# Problems at an Antibody–Sigma Factor Interface

## The target and its site

The target is a sigma factor from Actinomycetes, possibly a single domain of it. Sigma factors guide bacterial RNA polymerase to its promoters. The binder is an antibody Fv, a heavy and a light variable domain.

Target sequence: MADRAIFQDFVVARSDRLLRFAYLLTHDWATAEDLLQESLAKAWFAWPGIDEPEAYVRRVLITTYTGVPVANSENPTDIALNCGY

Starting binder, heavy then light: VH: DVQLQESGPSLVKPSQTLSLTCSVTGDSITYSTWSWIRKFPGNRLEYMGFVIYGVNTGYNPSLKSRISITRDTSKNQYYLDLNSVTTEDTATYYCANDENYYWGQGTLVTVSA VL: DIVLTQSPATLSVTPGNSVSLSCRASQSVSSHLHWYQQKSHESPRLLIKYATTRESGIPSRFSGSGSGTDFTLSINSVETEDFGMYFCQQGYNLPYTFGGGTKLEIK

Folding the sequences together gives this model.
Amino acid sequence: MADRAIFQDFVVARSDRLLRFAYLLTHDWATAEDLLQESLAKAWFAWPGIDEPEAYVRRVLITTYTGVPVANSENPTDIALNCGY
Amino acid sequence: DVQLQESGPSLVKPSQTLSLTCSVTGDSITYSTWSWIRKFPGNRLEYMGFVIYGVNTGYNPSLKSRISITRDTSKNQYYLDLNSVTTEDTATYYCANDENYYWGQGTLVTVSA
Amino acid sequence: DIVLTQSPATLSVTPGNSVSLSCRASQSVSSHLHWYQQKSHESPRLLIKYATTRESGIPSRFSGSGSGTDFTLSINSVETEDFGMYFCQQGYNLPYTFGGGTKLEIK
């Protein structure tokens, strides 16, 4: 089981970059903040299996924004979409 | 190590389309932001636009009717097409990754008759 | 578009002295202001991101300050390798924009 404290440290360290990425998707800062918060909640539930957390969160941001599920279920990034919450 | 390399013609005639390729090695382009930036003679830099995940793009309004940024994930490449060029489009063109601030080496494109 | 005005346009300095470069935005960019160095025939190199955060591998003599509209890049004890062009870039609102640059040259 992955350490949840490590997830929190990751979020603190990467939040500005991830928010910028969400802004580029949404073109609106308020929408970007909502999208990031939703995507981080999904990543929280999937954390134990994540190898590359920043890339994973970018993938979750995209799939959450478009509403399109992750295509390849063998990829660690599809866990968040299948776990619920 | 991620590396970006621009390629394409160094000379384009006015009214033609400028087409450039950015080849990316060391990481997949699928879930990152890939942009084009150009530097004019006289050191003025212009952010031209970006692409995320295929069709999610953002273009500089000054170029909106002329610019297209597309990608091919099977080749790990993304592309710039700039239509109807004039001599004012003469610049060094850079591809870049926005998340990690990597830039290609740049390629000079001259628009001349 | 957010206009970034850099001053001075040229800064002549004797190595060993300290300098400050100014970047002023036409409207607030919060802390989304980045500083690049570009030497002749090279690609831009990120020095400072988000106004104050030095990029990995950048010497500690480089520092950034400011928020909102007024930003400063400081170089303590300039070295001969520091001469070249310096650009600020805002990453707050699309389209992203760059300043006109400051040329740092040997006195």

Residues are numbered sequentially along each chain. The structures are computed, and every reported effect rests on how a structure prediction model scores the interface; nothing here is measured.

The site is mostly helical. Target residues F21, L24, L25 and I62 offer a greasy surface, ringed by the positive charges of R17, R20, R58 and R59. W29 and H27 lie toward one end, and D16 is the only acid. In the starting model, heavy F50 and I52 cover the greasy part, the heavy CDR-H3 loop meets R17 and R20, and the light chain reaches W29, Y23 and D16.

Each trial alters the current lead, which at first is the starting design.

## The greasy centre and its arginine rim

Trial 1

Problem: The substitutions are heavy Y53F and heavy E99Q. Y53, in CDR-H2, packs on target I62. E99, in CDR-H3, makes a backbone hydrogen bond to R17 and packs on F21 and R58. I'm sorry to bother you, but could you say whether this pair is a favourable change for binding the target?

Solution: No, it is predicted to be unfavourable, and the current lead stays. Neither new side chain is placed with confidence, so there are no new contacts to read. One possible reason is that glutamine gives up a negative charge among arginines, but Y53F may share the blame.

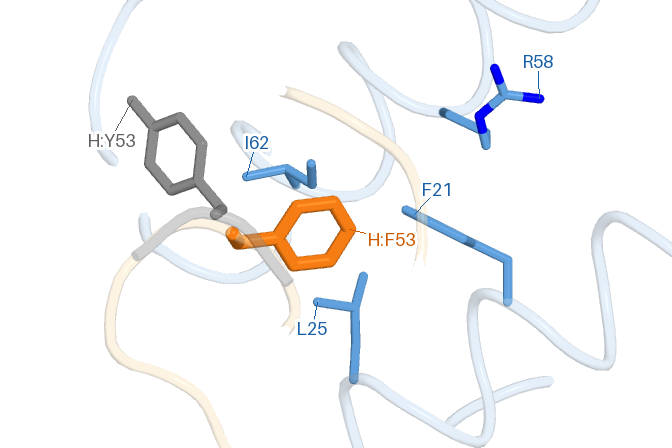
Heavy Y53F laid onto the earlier design's pose, with the old side chain gray, the new one orange and target residues F21, L25, R58 and I62 blue. These views use one predicted model apiece and draw its polar contacts as dashes; the text counts only contacts that most of the models share.

Trial 2

Problem: The substitutions are heavy T33A, in CDR-H1, and light Y96F, in CDR-L3. Both old residues pack on target L24. Tell me plainly whether the pair helps or harms the binder's predicted binding.

Solution: It helps, by prediction, and both substitutions carry forward. A33 makes only slight contact with F21 and L24, while F96 packs on R20, Y23 and L24. Elsewhere heavy D98 gains a salt bridge with R58, and light Y92 adds a backbone hydrogen bond to Y23. Heavy Y31 and E99 lose their backbone hydrogen bonds to R58 and R17. Both substitutions remove a hydroxyl near greasy L24, which may be the benefit; their shares can't be separated.

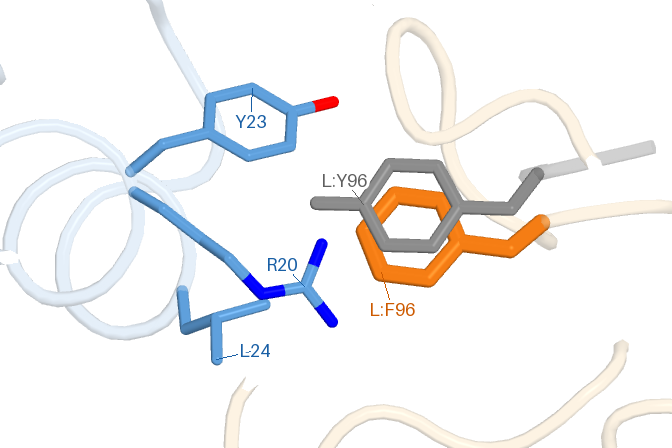
Light Y96F beside target residues R20, Y23 and L24.

Trial 3

Problem: The substitution is heavy S32K, in CDR-H1. S32 has only a light contact with target F21 and R58. Where does the variant land, in the prediction, relative to the current lead?

Solution: Below it, so S32 stays. K32 packs on R58. Since this substitution stands alone, the loss is its own, and the likely reason is that lysine brings a positive charge up to an arginine.

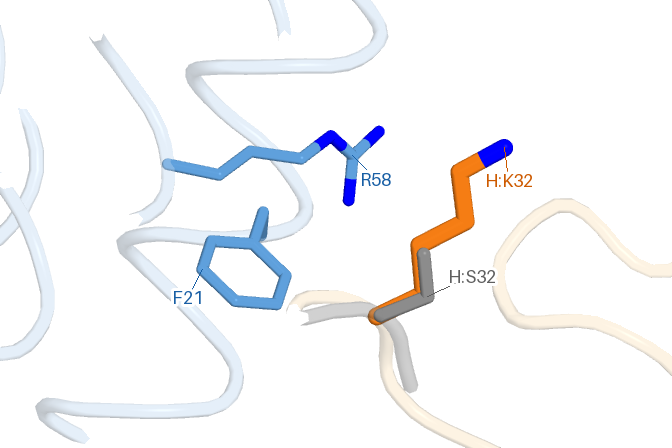
Heavy S32K beside target residues F21 and R58.

## Both ends of the site, and the centre again

Trial 4

Problem: The substitutions are heavy Y31H, in CDR-H1, and light Y92L, in CDR-L3. Y31 packs on target R59 and I62. Y92 packs on W29 and makes backbone hydrogen bonds to Y23 and W29. Could you kindly say whether the pair is expected to favour binding?

Solution: No, it is strongly unfavourable in the prediction, and the current lead is kept. The model settles on no dependable placement for either H31 or L92. The contacts therefore give no reason, and the two can't be told apart.

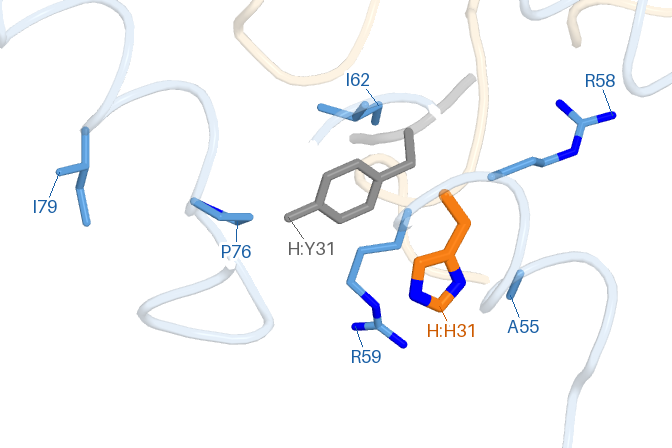
Heavy Y31H beside target residues R58, R59 and I62, with A55, P76 and I79 also drawn.

Trial 5

Problem: The substitution is heavy G54E, in CDR-H2. G54 has no lasting contact with the target. Does the change help or harm predicted binding?

Solution: Neither, really. The prediction is about level with the current lead, which is retained without the change. E54 also finds no lasting contact, so its added charge probably sits too far from the target to matter.

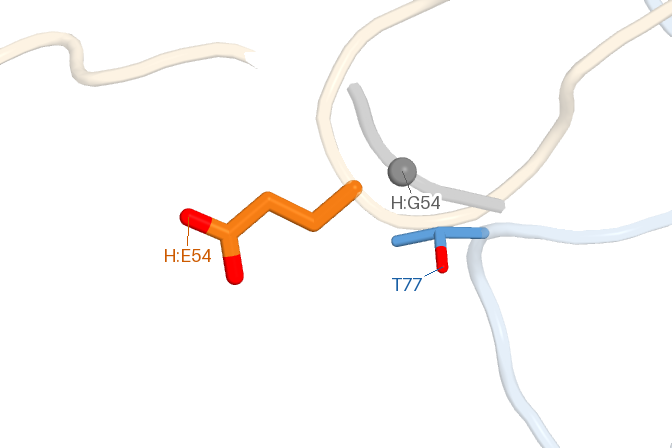
Heavy G54E, with the old binder laid onto the new pose, beside target residue T77.

Trial 6

Problem: The substitutions are heavy I52W, in CDR-H2, and light F96Q, in CDR-L3. I52 packs on target F21, L24 and L25, and F96 on R20, Y23 and L24. Where is this variant predicted to land relative to the current lead?

Solution: Far below it, and neither substitution is kept. Both new side chains lack a trustworthy position. Tryptophan is much bulkier than isoleucine, and glutamine puts a polar group near L24; either could plausibly be at fault.

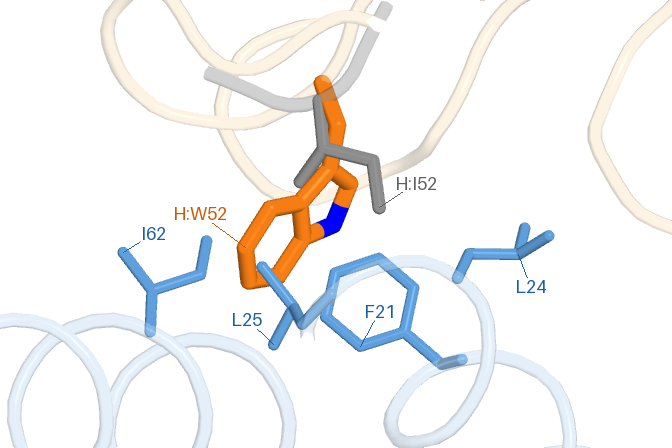
Heavy I52W laid onto the earlier design's pose, beside target residues F21, L24, L25 and I62.

Trial 7

Problem: The substitutions are heavy E99W, in CDR-H3, and light F96R, in CDR-L3. E99 now packs on target R17, while F96 packs on R20, Y23 and L24. Might I ask whether the pair is a favourable change, as predicted?

Solution: No, it is predicted to be unfavourable by a wide margin, and the current lead stands. No reliable contacts appear for W99 or R96. The pair removes a negative charge and adds a positive one near target arginines, a likely but unproven cause.

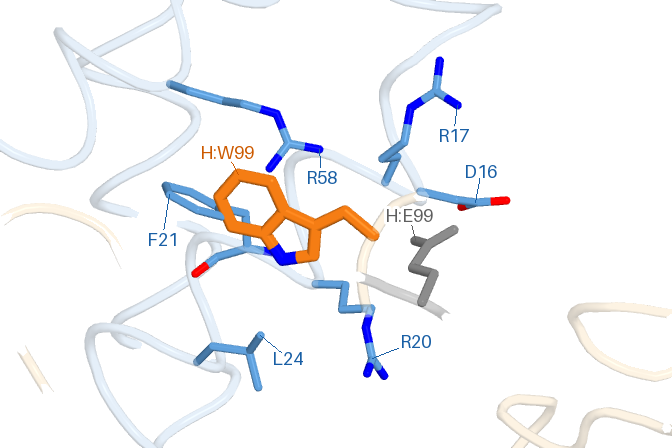
Heavy E99W laid onto the earlier design's pose, beside target residues D16, R17, R20, F21, L24 and R58.

## The W29 end and the R17–R20 edge

Trial 8

Problem: The substitution is light Y92R, in CDR-L3. Y92 packs on target W29 and makes backbone hydrogen bonds to Y23 and W29. Does it help or harm, in the model's view?

Solution: It helps, by prediction, and R92 joins the current lead. R92 keeps the same packing and the same backbone hydrogen bonds, though the pose shifts. The listed contacts therefore don't explain the gain, but as a lone substitution it earns the credit.

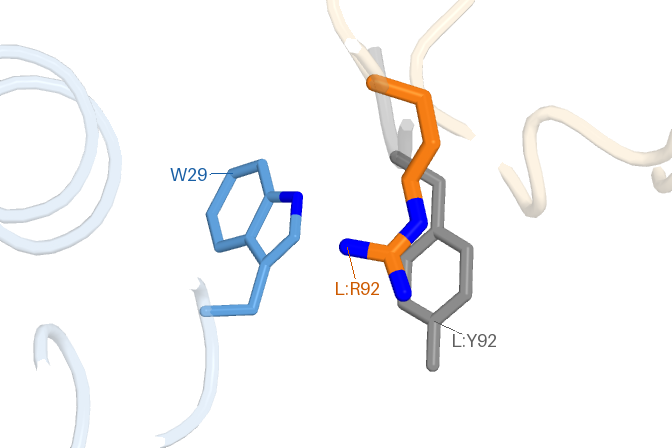
Light Y92R beside target residue W29.

Trial 9

Problem: The substitutions are heavy N56Y, in CDR-H2, and heavy N100D, in CDR-H3. N56 packs on target L25, and N100 only grazes R20. Where does the variant land, by prediction, relative to the current lead?

Solution: Far below it, so both asparagines remain. Yet the model shows more contact: Y56 packs on L25, Y65 and T66, and D100 forms a salt bridge with R17. Heavy E99 regains its backbone hydrogen bond to R17 and its packing on F21, and light L94 packs on L24. These contacts don't explain the loss.

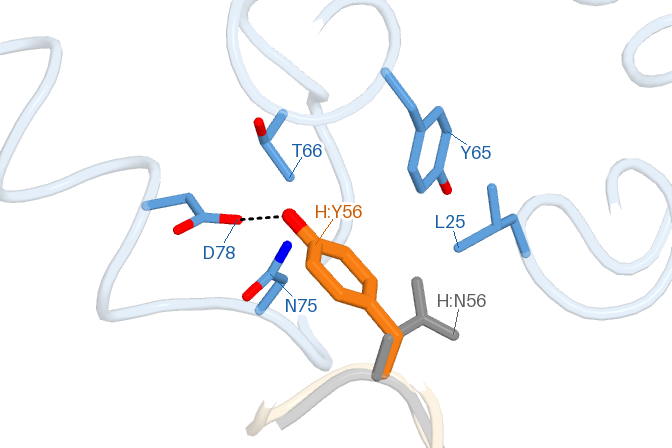
Heavy N56Y, with the old binder laid onto the new pose, beside target residues L25, Y65, T66, N75 and D78.

Trial 10

Problem: The substitutions are heavy D98E and heavy N100D, both in CDR-H3. D98 makes a backbone hydrogen bond to target R20 and a salt bridge with R58; N100 only grazes R20. Would you say the pair is predicted to be favourable?

Solution: Yes, favourable in the prediction, and both are carried forward. E98 keeps the backbone hydrogen bond, moves its salt bridge to R20 and packs on L24. D100 pairs with R17. Heavy Y31 and S32 now hydrogen-bond to R58, and E99 regains its backbone hydrogen bond to R17. A new negative charge facing R17 is a likely help. N100D is also in trial 9, so it isn't ruinous in itself, and suspicion there shifts toward N56Y.

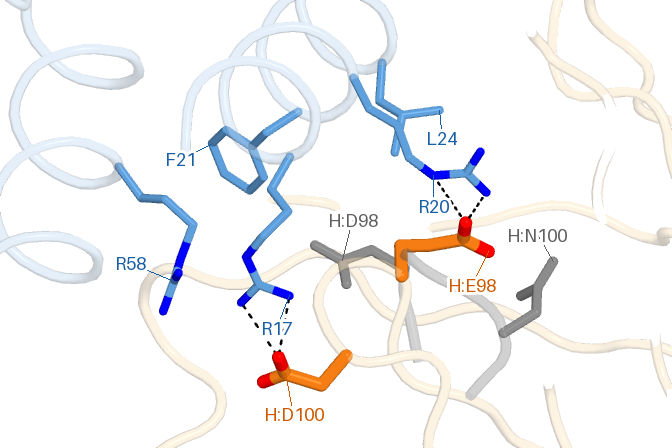
Heavy D98E and N100D beside target residues R17, R20, F21, L24 and R58.

## From the R58–R59 side to CDR-H3

Trial 11

Problem: The substitutions are heavy Y31D, in CDR-H1, and light L94Q, in CDR-L3. Y31 makes a backbone hydrogen bond to target R58 and packs on R59 and I62. L94 makes a backbone hydrogen bond to Y23 and packs on Y23 and H27. Does the pair help or harm predicted binding?

Solution: Neither, to any clear degree; it comes out about even, and the current lead is unchanged. Both backbone hydrogen bonds survive. D31 gains a salt bridge with R59 but no longer packs on I62, while Q94 gains a hydrogen bond to H27. Light F96 stops packing on R20. New polar contacts may simply offset lost packing.

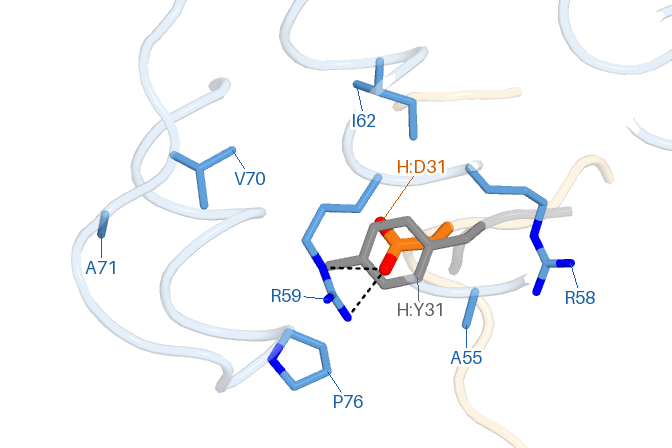
Heavy Y31D beside target residues R58, R59 and I62, with A55, V70, A71 and P76 also drawn.

Trial 12

Problem: The substitutions are heavy Y53F, in CDR-H2, and heavy D100N, in CDR-H3. Y53 packs on target I62, and D100 holds a salt bridge with R17. Where is the variant expected to land relative to the current lead?

Solution: Far below it, and neither is adopted. F53 still packs on I62, but N100 has no lasting contact, and heavy E99 loses its backbone hydrogen bond to R17. Losing the negative charge opposite R17 is the likelier reason, though Y53F isn't cleared.

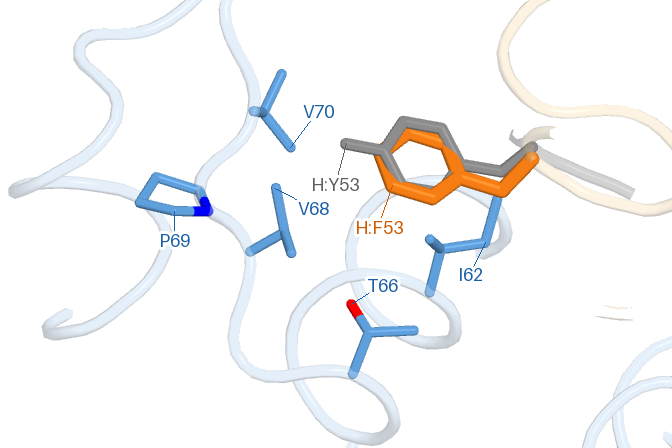
Heavy Y53F beside target residues I62, T66, V68, P69 and V70.

Trial 13

Problem: The substitutions are heavy S32H, in CDR-H1, and heavy T57Y, in CDR-H2. S32 hydrogen-bonds to target R58, and T57 just brushes H27. If it isn't too much trouble, is the pair predicted to be favourable?

Solution: No, it is highly unfavourable by prediction, and the current lead holds. H32 keeps the hydrogen bond and also packs on R58; Y57 still just brushes H27. Heavy E99 gains a salt bridge with R58 but loses its backbone hydrogen bond to R17. Heavy A33 stops packing on F21, and I52 on I62. The larger side chains may disturb their neighbours, but which one does so is unclear.

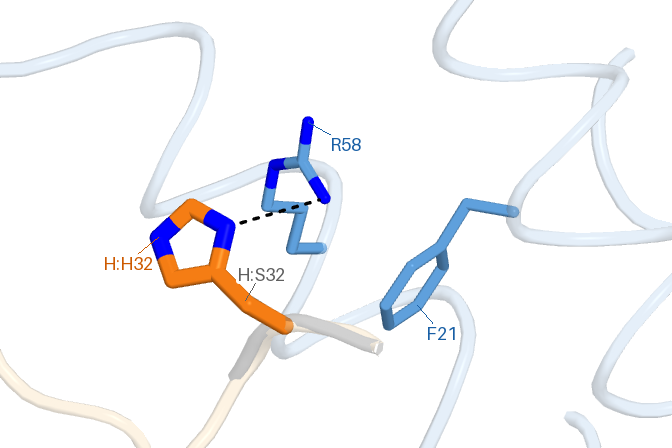
Heavy S32H, with the old binder laid onto the new pose, beside target residues F21 and R58.

Trial 14

Problem: The substitutions are heavy I52M, in CDR-H2, and heavy E98D, in CDR-H3. I52 packs on target F21, L24, L25 and I62. E98 has a backbone hydrogen bond and a salt bridge to R20, and packs on L24. Help or harm, according to the prediction?

Solution: It harms, and by a large margin, so I52 and E98 stay. D98 keeps every listed contact, but M52 loses I62, and the pose shifts. Heavy Y31 moves its packing from I62 to R58, A33 leaves F21, and E99 swaps its backbone hydrogen bond to R17 for a salt bridge with R58. Y53 gains a hydrogen bond to the backbone of A71. Methionine's different shape may fit the greasy surface less well, though E98D can't be excluded.

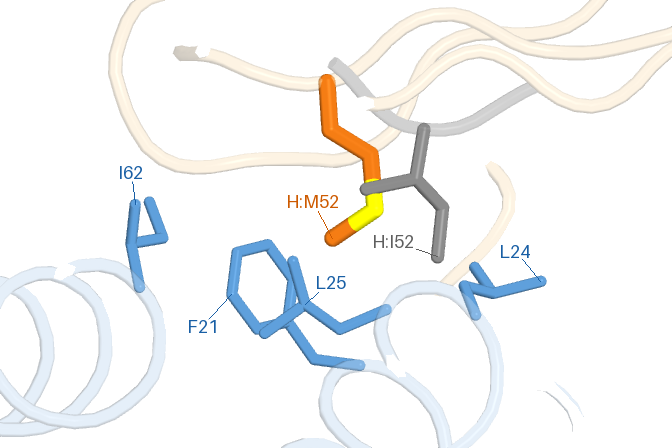
Heavy I52M beside target residues F21, L24, L25 and I62.

## The outer edge of the heavy chain

Trial 15

Problem: The substitutions are heavy T30E, in CDR-H1, and heavy Y53K, in CDR-H2. T30 has no lasting target contact, and Y53 packs on target I62. Where does the variant land in the prediction, set against the current lead?

Solution: Above it, and both substitutions carry forward. E30 still touches nothing steadily, and K53 only skims I62. The contacts don't explain the gain, nor do they divide it between the two.

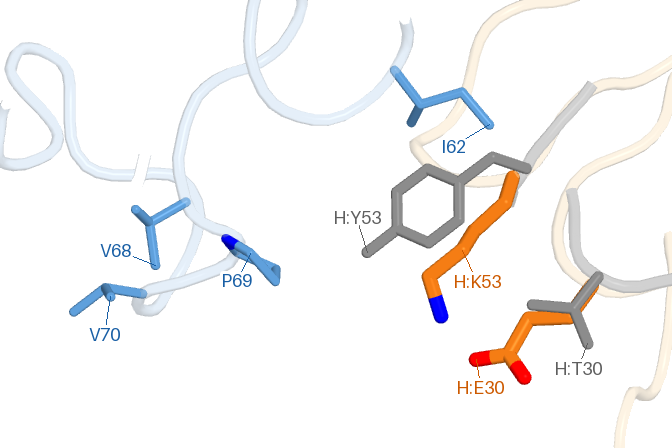
Heavy Y53K and T30E beside target residues I62, V68, P69 and V70.

Trial 16

Problem: The substitutions are heavy N56Y, in CDR-H2, and heavy E99D, in CDR-H3. N56 packs on target L25 and hydrogen-bonds to its backbone and to H27. E99 makes a backbone hydrogen bond to R17 and packs on F21 and R58. Sorry to ask, but is the pair a favourable change in the prediction?

Solution: No, it is very unfavourable as modelled, and the current lead is kept. Y56 packs on L25, Y65 and T66 but loses both hydrogen bonds. D99 keeps its backbone hydrogen bond and gains a salt bridge with R58, but no longer packs on F21. The lost polar contacts of N56 are a plausible cause, with E99D a possible partner.

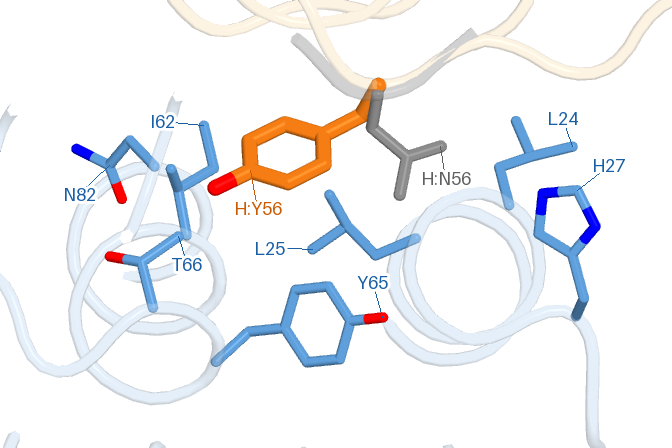
Heavy N56Y beside target residues L24, L25, H27, I62, Y65, T66 and N82.

Trial 17

Problem: The substitutions are heavy S32K, in CDR-H1, and heavy K53L, in CDR-H2. S32 hydrogen-bonds to target R58, and K53 only skims I62. Does the pair help or harm the computed binding?

Solution: It harms, and the current lead remains. K32 packs on R58 without the hydrogen bond, and L53 has no lasting contact. Heavy E99 packs on R17 and pairs with R58, and light L94 packs on L24. Against that, heavy Y31 and E99 lose their backbone hydrogen bonds to R58 and R17, and I52 leaves I62. Lysine beside arginine is again a likely reason, in line with trial 3; the part played by K53L is unknown.

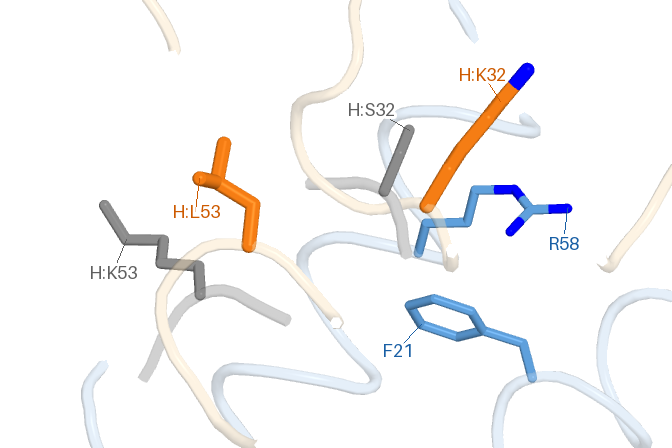
Heavy S32K and K53L beside target residues F21 and R58.

## The whole interface, and what this target wants

The best design overall is the lead set in trial 15, predicted to be far better than the start. It carries heavy T30E, T33A, Y53K, D98E and N100D, with light Y92R and Y96F.

Best design, heavy then light: VH: DVQLQESGPSLVKPSQTLSLTCSVTGDSIEYSAWSWIRKFPGNRLEYMGFVIKGVNTGYNPSLKSRISITRDTSKNQYYLDLNSVTTEDTATYYCANEEDYYWGQGTLVTVSA VL: DIVLTQSPATLSVTPGNSVSLSCRASQSVSSHLHWYQQKSHESPRLLIKYATTRESGIPSRFSGSGSGTDFTLSINSVETEDFGMYFCQQGRNLPFTFGGGTKLEIK

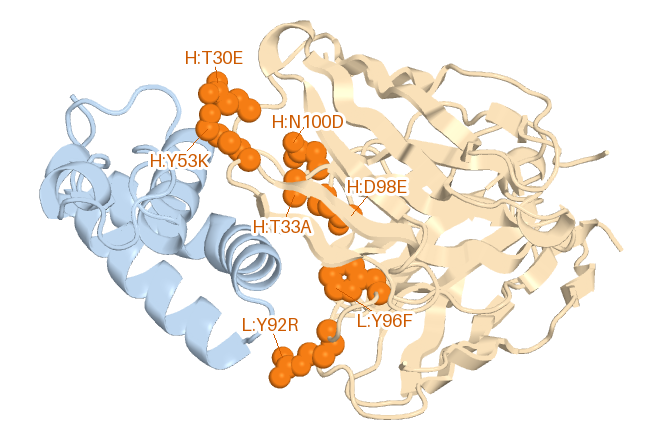
The whole final complex, with the target pale blue, the binder pale orange, and the side chains that differ from the start shown as orange spheres.

The predictions favor a greasy centre with acids around it. At heavy 52, isoleucine covers F21, L24, L25 and I62; tryptophan and methionine both sit in much weaker variants, though each had a partner. Light 96 favors phenylalanine near L24, with glutamine and arginine both in poor company.

Heavy CDR-H3 should carry negative charge toward the arginines. Glutamate at 98 and aspartate at 100 serve R20 and R17, and glutamate at 99 outlasts glutamine, tryptophan and aspartate, always in paired tests. Heavy 32 is best left as a small serine beside R58: lysine fails there alone, and histidine fails with a partner.

Heavy 56 favors asparagine, small and polar, near L25 and H27. Tyrosine there falls far behind twice, despite wider packing, so more contact alone is a poor guide. Light 92 favors arginine at W29, for reasons the contacts don't show. Heavy 53 accepts lysine, in a pair whose gain is also unexplained.

Heavy 54 seems indifferent to glutamate, and heavy 31 and light 94 tolerate the aspartate and glutamine tried together. Above all, the predictions advise against adding positive charge beside R58 or R20, or removing the acids that face R17.